Researcher: How does an antibody grip a helical surface where greasy side chains lie right beside charged ones? The target is FliS, a flagellar secretion chaperone from Betaproteobacteria.

Target sequence: MFTTTLQPIEQYRQVGTATAVSQADPHRLVSLLFDGAIAAVLQARHAVLTGDIATKAAMVSKAMRIIDEGLKASLESRGDPALEENLRSLYEHMVSRLFIANLHNSEVPLTEVARLLGDLRSAWAQIAPKQEAAHADLHA

Starting antibody Fv: VH: QVQLVQSGAEVKKPGASVKVSCKAFGYDFTEYFTHWVRQAPGQGLEWVGWILPLVDLQNYAQKFQGRVTMTRDTSISTAYMELSRLRSDDTAVYYCARSLNYDDPFDIWGQGTMVTVSS VL: DIQMTQSPSSVSASVGDRVTIACRASESIGNNLNWYQQRPGKAPQLLIVAASNLQSGVPSRFSGSGSGTDFTLTINSLQPEDFATYYCQQYDLYQYTFGGGTKLEIK

A model of the two together, with the target as the first chain:
């Protein structure tokens, strides 16, 4: 059974190196967590459809960790209690659905979670500064 | 400056493995996707896969599934691509490149690493 | 899974000519297509983003168009520096595919 006692990104935190390069943009980090979770779920779904049980289990486990330890943990820093409660419930639902998909080797819950994550990713992009300026001009 | 610097040329025998490195400078390595693209002599570009260093997640083109392994060391901002069971048609220049999002272009490319597979 | 077909594979042209290069996707990719220019011995360089948007620093003689499955790159009034190989690239569902390339040669 999963626990929520850890902050996954903070587990890698060392005060020195990340501070020297740049402090990561929290909005950007959450965007990457969504992308990682979606990619893992899609790989798991492909693995179910092709009978690759080992890859399915690995990708489901990766997706559950990203959601539970990354996305859910990041809610603590946003400061909107009602939105945080709704998102927390939705993340917990997704983890439960991923567990079911893994247990039953079923692609249906994977399709559902990928869709939900995609919707959240899209909404997340809309509520922050546009990211289209992140091309070669960054070093200017 | 923002740049990607790759390891030097490699010569390998069929059946061996090769590991190419790609070190990032001037940006936060964990905030970007790092891609690998290869180009056989006189041929086109072929996407091999990406790694998302933040969460250590990889995604490979189907052609390379089972033979390629992409890893990273975030403490030195370095991505690695290892290709196993080499054959002569793996002879190519291997580039690394970055993108900010999965749907963004590859805006910065490494200089390329020539890998030659010959008996 | 998505295949990109580029045509022609090569084209000979003179300075001042107008050249059009085509790229076709095996299924709809919306506008998720980029164009790159590659000079011999060099890494590719980004030219066009999202089918039609010129990357900063790219001359206005370059243009891109299309959506869905059919895309074109047009170079108006070729310059000597434009003789290179051009690649389209699609991105969708975290997968990436390049077209086979079009080599633009001086006549």

Modeller: It has to cover the nonpolar patches while leaving polar groups with partners or water. The structures and binding effects here, however plausible, are computed and not measured. Numbering runs sequentially along each chain. Antibody residues carry VH or VL, and the rest belong to FliS.

Researcher: VH Leu54, in CDR-H2, rests against Leu32. What does L54N do?

Modeller: The modelled interaction gets weaker. In a different pose, the asparagine still meets Leu32 and hydrogen-bonds to Arg28 and Asp35. Those bonds probably fail to repay the cost of stripping water from an amide.

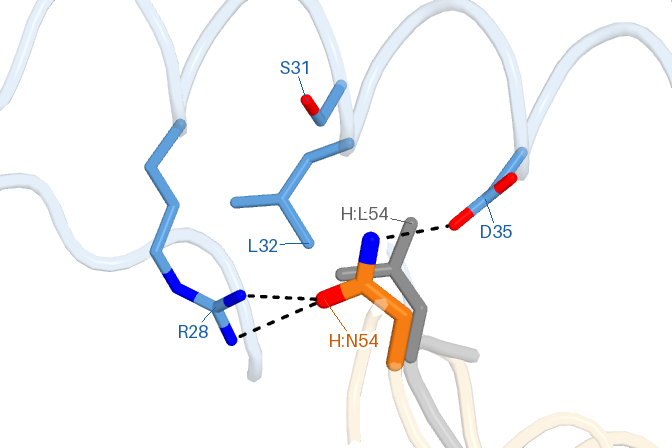
VH L54N, poses overlaid, with the old side chain gray, the new orange, and target Arg28, Ser31, Leu32 and Asp35 blue. In every panel, a dashed line is a polar contact in that particular model; some don't hold up in repeat predictions, and the text doesn't count them.

Researcher: VH Asn59 lies against Gln43, while VH Leu100 in CDR-H3 touches Arg28 and shares a backbone hydrogen bond with it. What about N59R with L100Q?

Modeller: Predicted strength stays about level, so the starting design stands. The arginine only grazes Ala39 and Gln43, and the glutamine touches Arg28 without the backbone bond. Arg28 also loses its hydrogen bond to VH Asn101 but gains a salt bridge to VH Glu31, which may compensate.

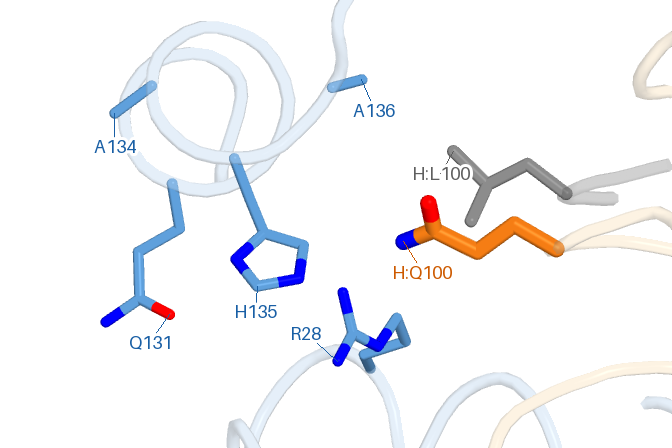
VH L100Q with target Arg28, Gln131, Ala134, His135 and Ala136.

Researcher: VH Glu31, in CDR-H1, contacts Ala24 and bonds to Arg28 through its backbone. And E31D?

Modeller: That greatly weakens the modelled interaction, and no reliable pose emerges. Aspartate keeps the charge but is one carbon shorter, so reach may matter.

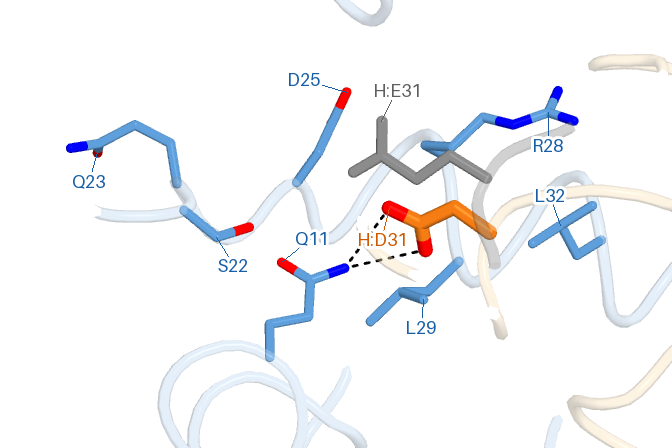
VH E31D with target residues including Ser22, Gln23, Arg28 and Leu29.

Researcher: Nearby, VH Asp28 just brushes Val21 and Ser22. How does D28T fare?

Modeller: The modelled interaction gets stronger, making this the best design so far. Threonine has no persistent contact here, but the pose shifts and VH Tyr102 meets Arg121, so the benefit may be indirect.

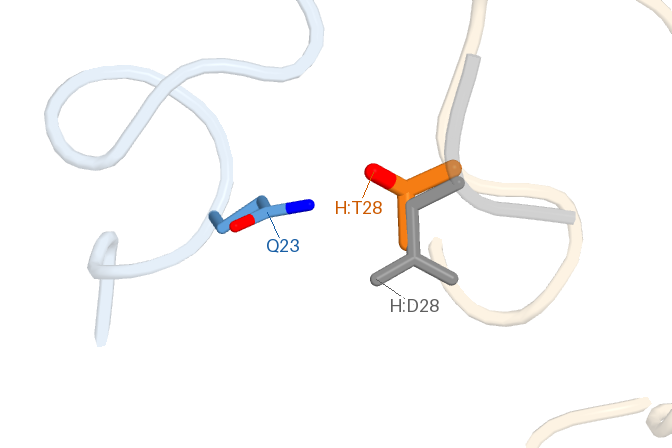
VH D28T, poses overlaid, with target Gln23.

Researcher: VH Tyr32 skims Arg28, and VL Gln55 in CDR-L2 has no regular target contact. Suppose we combine VH Y32E and VL Q55H?

Modeller: Both swaps carry forward, because the predicted interaction strengthens. The glutamate still only skims Arg28, the histidine finds no lasting partner, and the shifted pose takes VH Phe33 off Asp35. These contacts don't explain the gain.

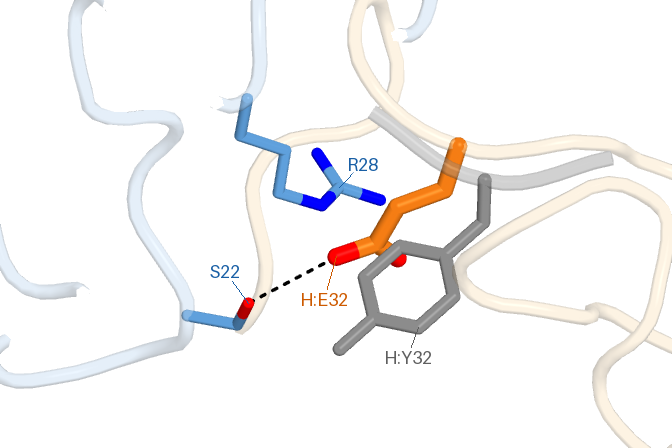
VH Y32E with target Ser22 and Arg28.

Researcher: VH Val55 sits against Ile66, its backbone bonded to Lys62. What happens with V55L?

Modeller: This mutant has a weaker modelled interaction. Leucine keeps the bond but meets Tyr12 instead of Ile66, while VH Leu54 loses Leu29 and VH Leu57 trades Met59 for Lys62. The longer side chain seems to displace its neighbours.

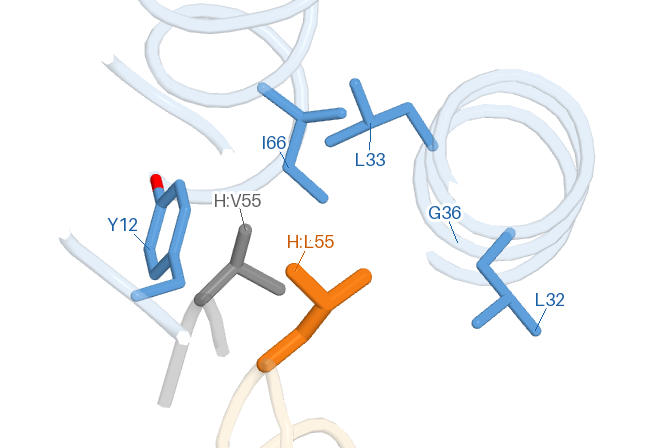
VH V55L with target Tyr12, Leu32, Leu33, Gly36 and Ile66.

Researcher: VH Asn59 contacts Gln43, and VL Leu93 in CDR-L3 contacts Leu42. What of VH N59L plus VL L93V?

Modeller: The interaction is predicted to be far weaker. The new leucine still meets Gln43, but the shorter valine hardly reaches Leu42, and VH Leu54 leaves Leu29. Lost nonpolar packing is a plausible cause, though neither swap is isolated.

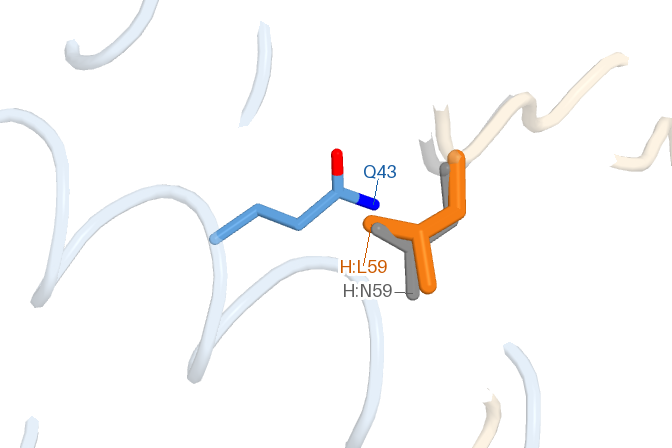
VH N59L with target Gln43.

Researcher: VH Tyr102, in CDR-H3, leans on Asp35. What follows from Y102E?

Modeller: The modelled interaction weakens. Glutamate forms a salt bridge with Arg121 but also sits close to Asp35, and repulsion between the acids probably outweighs the new pairing.

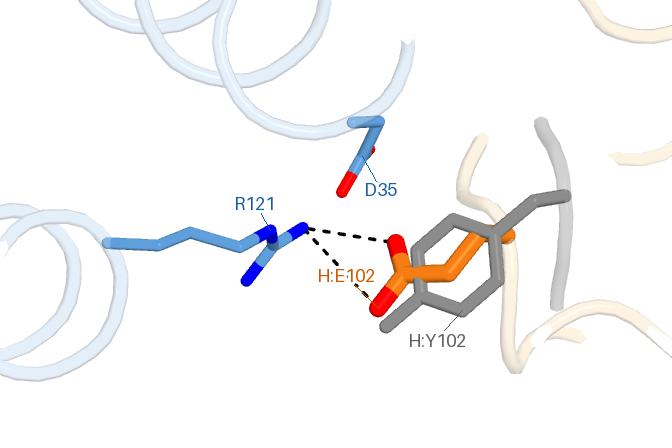
VH Y102E with target Asp35 and Arg121.

Researcher: In the best design so far, VH Thr28 hydrogen-bonds to the backbone of Ser22, and the backbone of VH Asp56 bonds to Lys62. What about T28Q with D56Y?

Modeller: Together they make the computed interaction much weaker. The antibody sits differently, and neither new residue holds a contact. Losing both bonds may be responsible, but the swaps' shares are unknown.

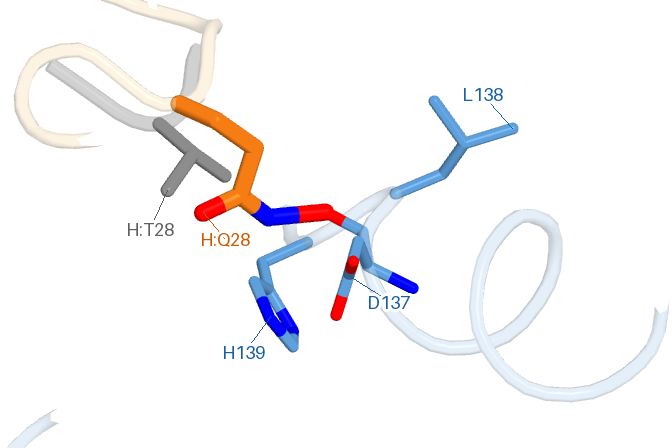
VH T28Q, poses overlaid, with target Asp137, Leu138 and His139.

Researcher: VH Glu32 grazes Arg28, which also bonds to the backbone of VH Leu100. How do E32Y and L100P do together?

Modeller: The modelled interaction grows stronger, and this becomes the best design so far. The restored tyrosine grazes Arg28, and proline keeps the backbone bond. Elsewhere, VH Glu31 gains a hydrogen bond to Ser22, VH Phe33 meets Asp35, and VH Asp103 forms a salt bridge with Arg121. Proline may stiffen CDR-H3 in a useful shape, although either swap could contribute.

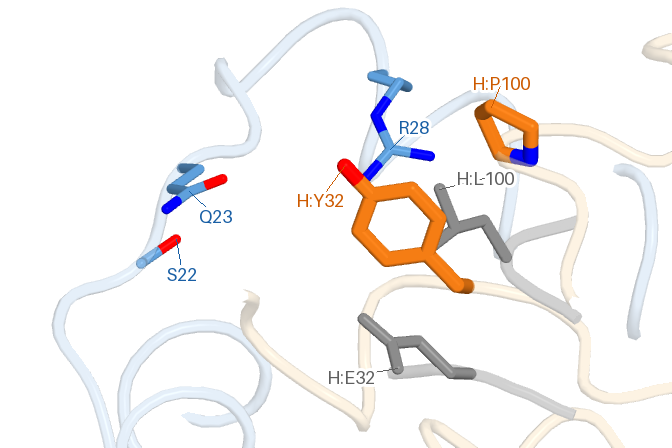
VH L100P and E32Y with target Ser22, Gln23 and Arg28.

Researcher: With VH Tyr32 brushing Arg28 and VH Leu54 against Leu32, what do Y32E and L54W give?

Modeller: A far weaker predicted interaction. In a different pose, tryptophan covers Leu32 and Asp35, and the glutamate has no settled contact. Since Y32E was part of an earlier gain, tryptophan's bulk is the likelier cause, though unproven.

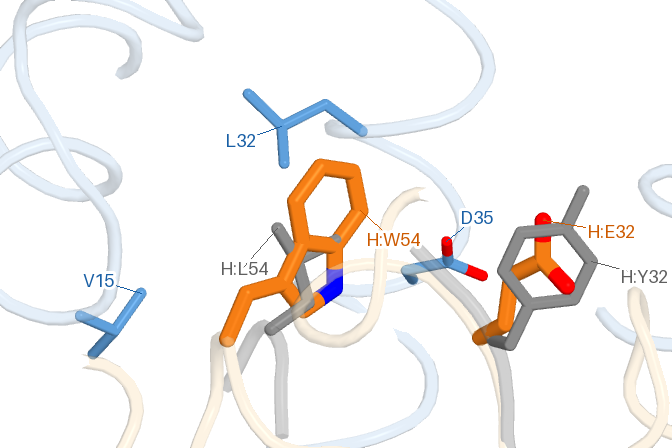
VH L54W and Y32E, poses overlaid, with target Val15, Leu32 and Asp35.

Researcher: VH Asn101 rests on Arg28. And N101Y?

Modeller: The modelled interaction gets weaker. Tyrosine hydrogen-bonds to Arg28 and Glu132 and touches Leu32 and His135, but VH Asp103 loses its salt bridge and VL Tyr94 its hydrogen bond to Asp35. The new contacts appear to be worth less than those they displace.

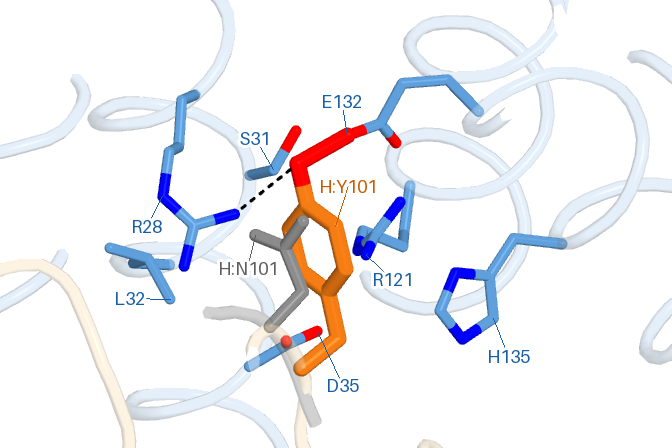
VH N101Y with target residues including Arg28, Leu32, Glu132 and His135.

Researcher: VH Asn59 now only skims Gln43, and VL Ser56 in CDR-L2 has no stable contact. What about VH N59R with VL S56D?

Modeller: The predicted interaction weakens sharply. Arginine settles against Gln43, the aspartate finds no partner, and VH Glu31 loses its bond to Ser22. N59R appeared in a neutral pair earlier, so the cause could be the VL swap or the changed surroundings.

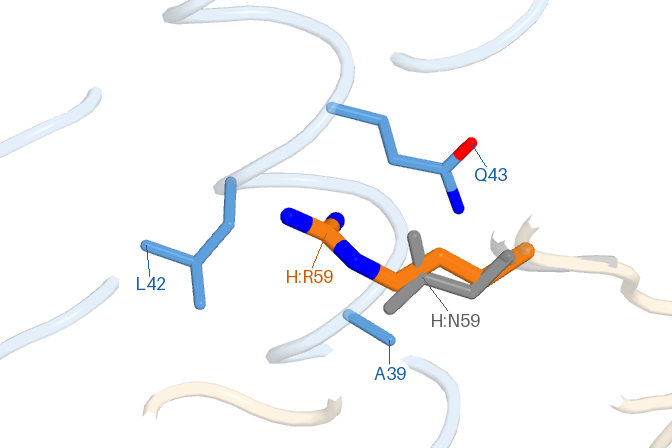
VH N59R with target Ala39, Leu42 and Gln43.

Researcher: VH Thr28 lightly touches Thr17 and Val21 through Gln23. VH Glu31 hydrogen-bonds to Ser22 and the backbones of Gln23 and Ala24, besides contacting Arg28 and Leu29. What do T28D and E31R do?

Modeller: They weaken the modelled interaction. The aspartate just reaches Ser22. Arginine keeps the backbone bond to Arg28 and lies along Leu29 and Leu32, but the other three hydrogen bonds go, as does the VH Asp103 salt bridge. That lost network probably matters, though T28D also reverses a favorable swap.

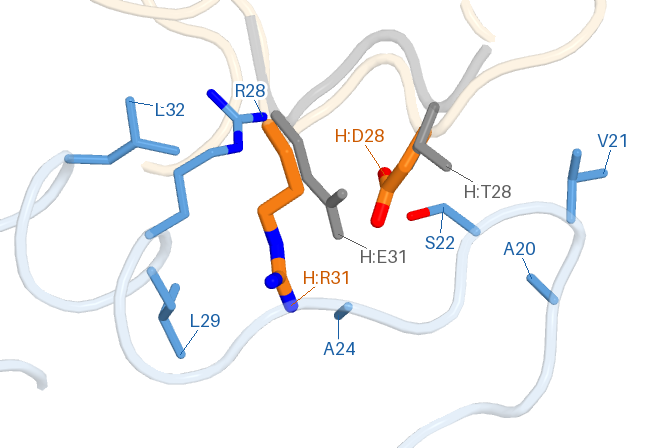
VH E31R and T28D with target residues including Ser22, Ala24, Arg28, Leu29 and Leu32.

Researcher: VL Tyr94, in CDR-L3, hydrogen-bonds to Asp35 and lies across Ile38, Ala39 and Leu42. How does Y94R compare?

Modeller: Its computed interaction is much weaker. Arginine makes no lasting contact, even with Asp35 available, and VH Glu31 loses its Ser22 bond. A flexible, charged chain seems a poor substitute for a ring on this mostly nonpolar patch.

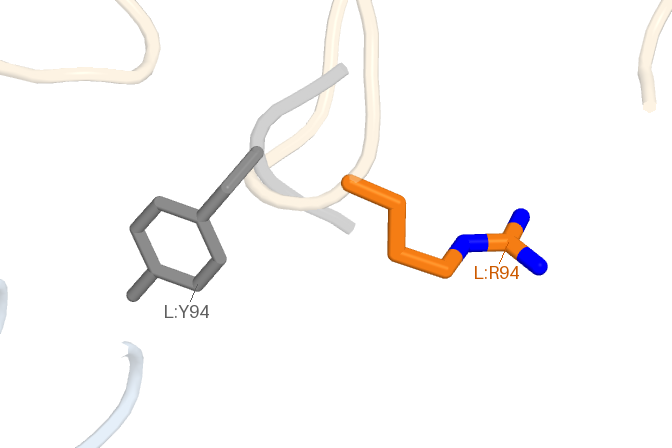
VL Y94R, poses overlaid, with no target residues drawn.

Researcher: Suppose that same tyrosine takes VL Y94N, alongside VH Y27H, where VH Tyr27 grazes Gln23?

Modeller: The modelled interaction comes out weaker. Histidine holds no contact, and asparagine scarcely reaches Leu42. VH Asn101 and VH Tyr102 pick up Asp35, while VH Glu31 loses its Ser22 bond. Losing the VL ring is a likely cause, in keeping with Y94R.

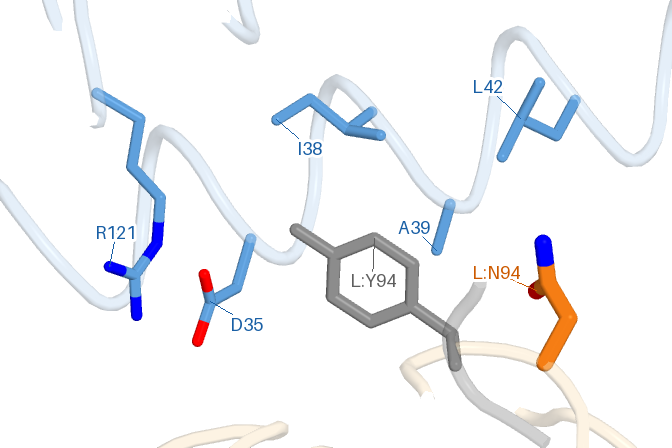
VL Y94N with target Asp35, Ile38, Ala39, Leu42 and Arg121.

Researcher: VH Asp56 bonds to Lys62 through its backbone. What does D56I do?

Modeller: The predicted interaction becomes far weaker, with no trustworthy pose. A backbone contact alone doesn't explain that. Aspartate may support the loop's turn or complement the lysine's charge.

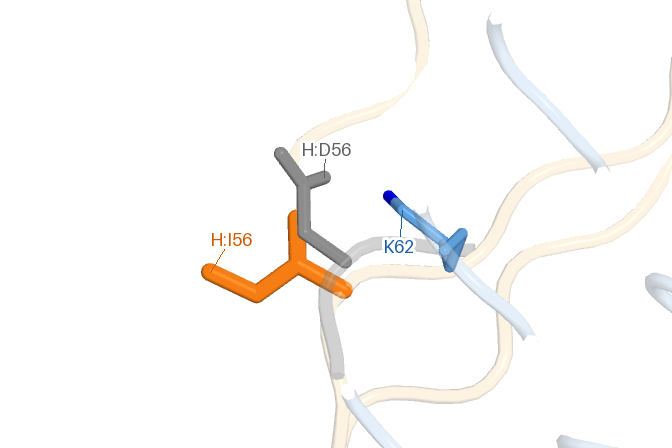
VH D56I with target Lys62.

Researcher: Which design is best overall?

Modeller: The one carrying VH D28T, VH L100P and VL Q55H, with VH Tyr32 restored. Its modelled interaction is far stronger than the starting design's, and its interface is confidently predicted.

Final sequence: VH: QVQLVQSGAEVKKPGASVKVSCKAFGYTFTEYFTHWVRQAPGQGLEWVGWILPLVDLQNYAQKFQGRVTMTRDTSISTAYMELSRLRSDDTAVYYCARSPNYDDPFDIWGQGTMVTVSS VL: DIQMTQSPSSVSASVGDRVTIACRASESIGNNLNWYQQRPGKAPQLLIVAASNLHSGVPSRFSGSGSGTDFTLTINSLQPEDFATYYCQQYDLYQYTFGGGTKLEIK

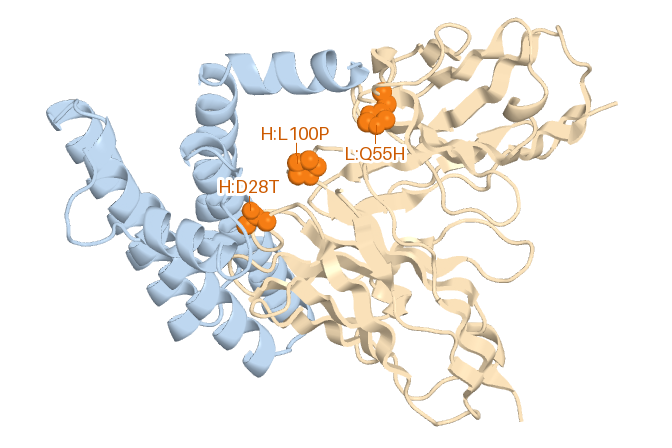
The final complex, with FliS pale blue, the antibody pale orange, and side chains that differ from the start as orange spheres.

Researcher: So what does FliS want from a binder?

Modeller: The predictions favor a glutamate at VH 31, long enough to bond with the loop from Ser22 to Ala24, and a tyrosine at VL 94 that bonds to Asp35 while covering Ile38, Ala39 and Leu42. In CDR-H2 they favor moderately sized nonpolar side chains, VH Leu54 on Leu32 and VH Val55 on Ile66, with VH Asp56 beside Lys62. VH Phe33, VH Trp50 and VH Leu57 add packing, though no swap tests them.

They also prefer threonine to aspartate at VH 28, and a CDR-H3 that bonds to Arg28 and pairs VH Asp103 with Arg121, as the loop with VH Pro100 does. They argue against extra bulk at VH 54, 55 or 101, a polar amide at VH 54, a hydrophobic replacement at VH 56, and an acid at VH 102 beside Asp35.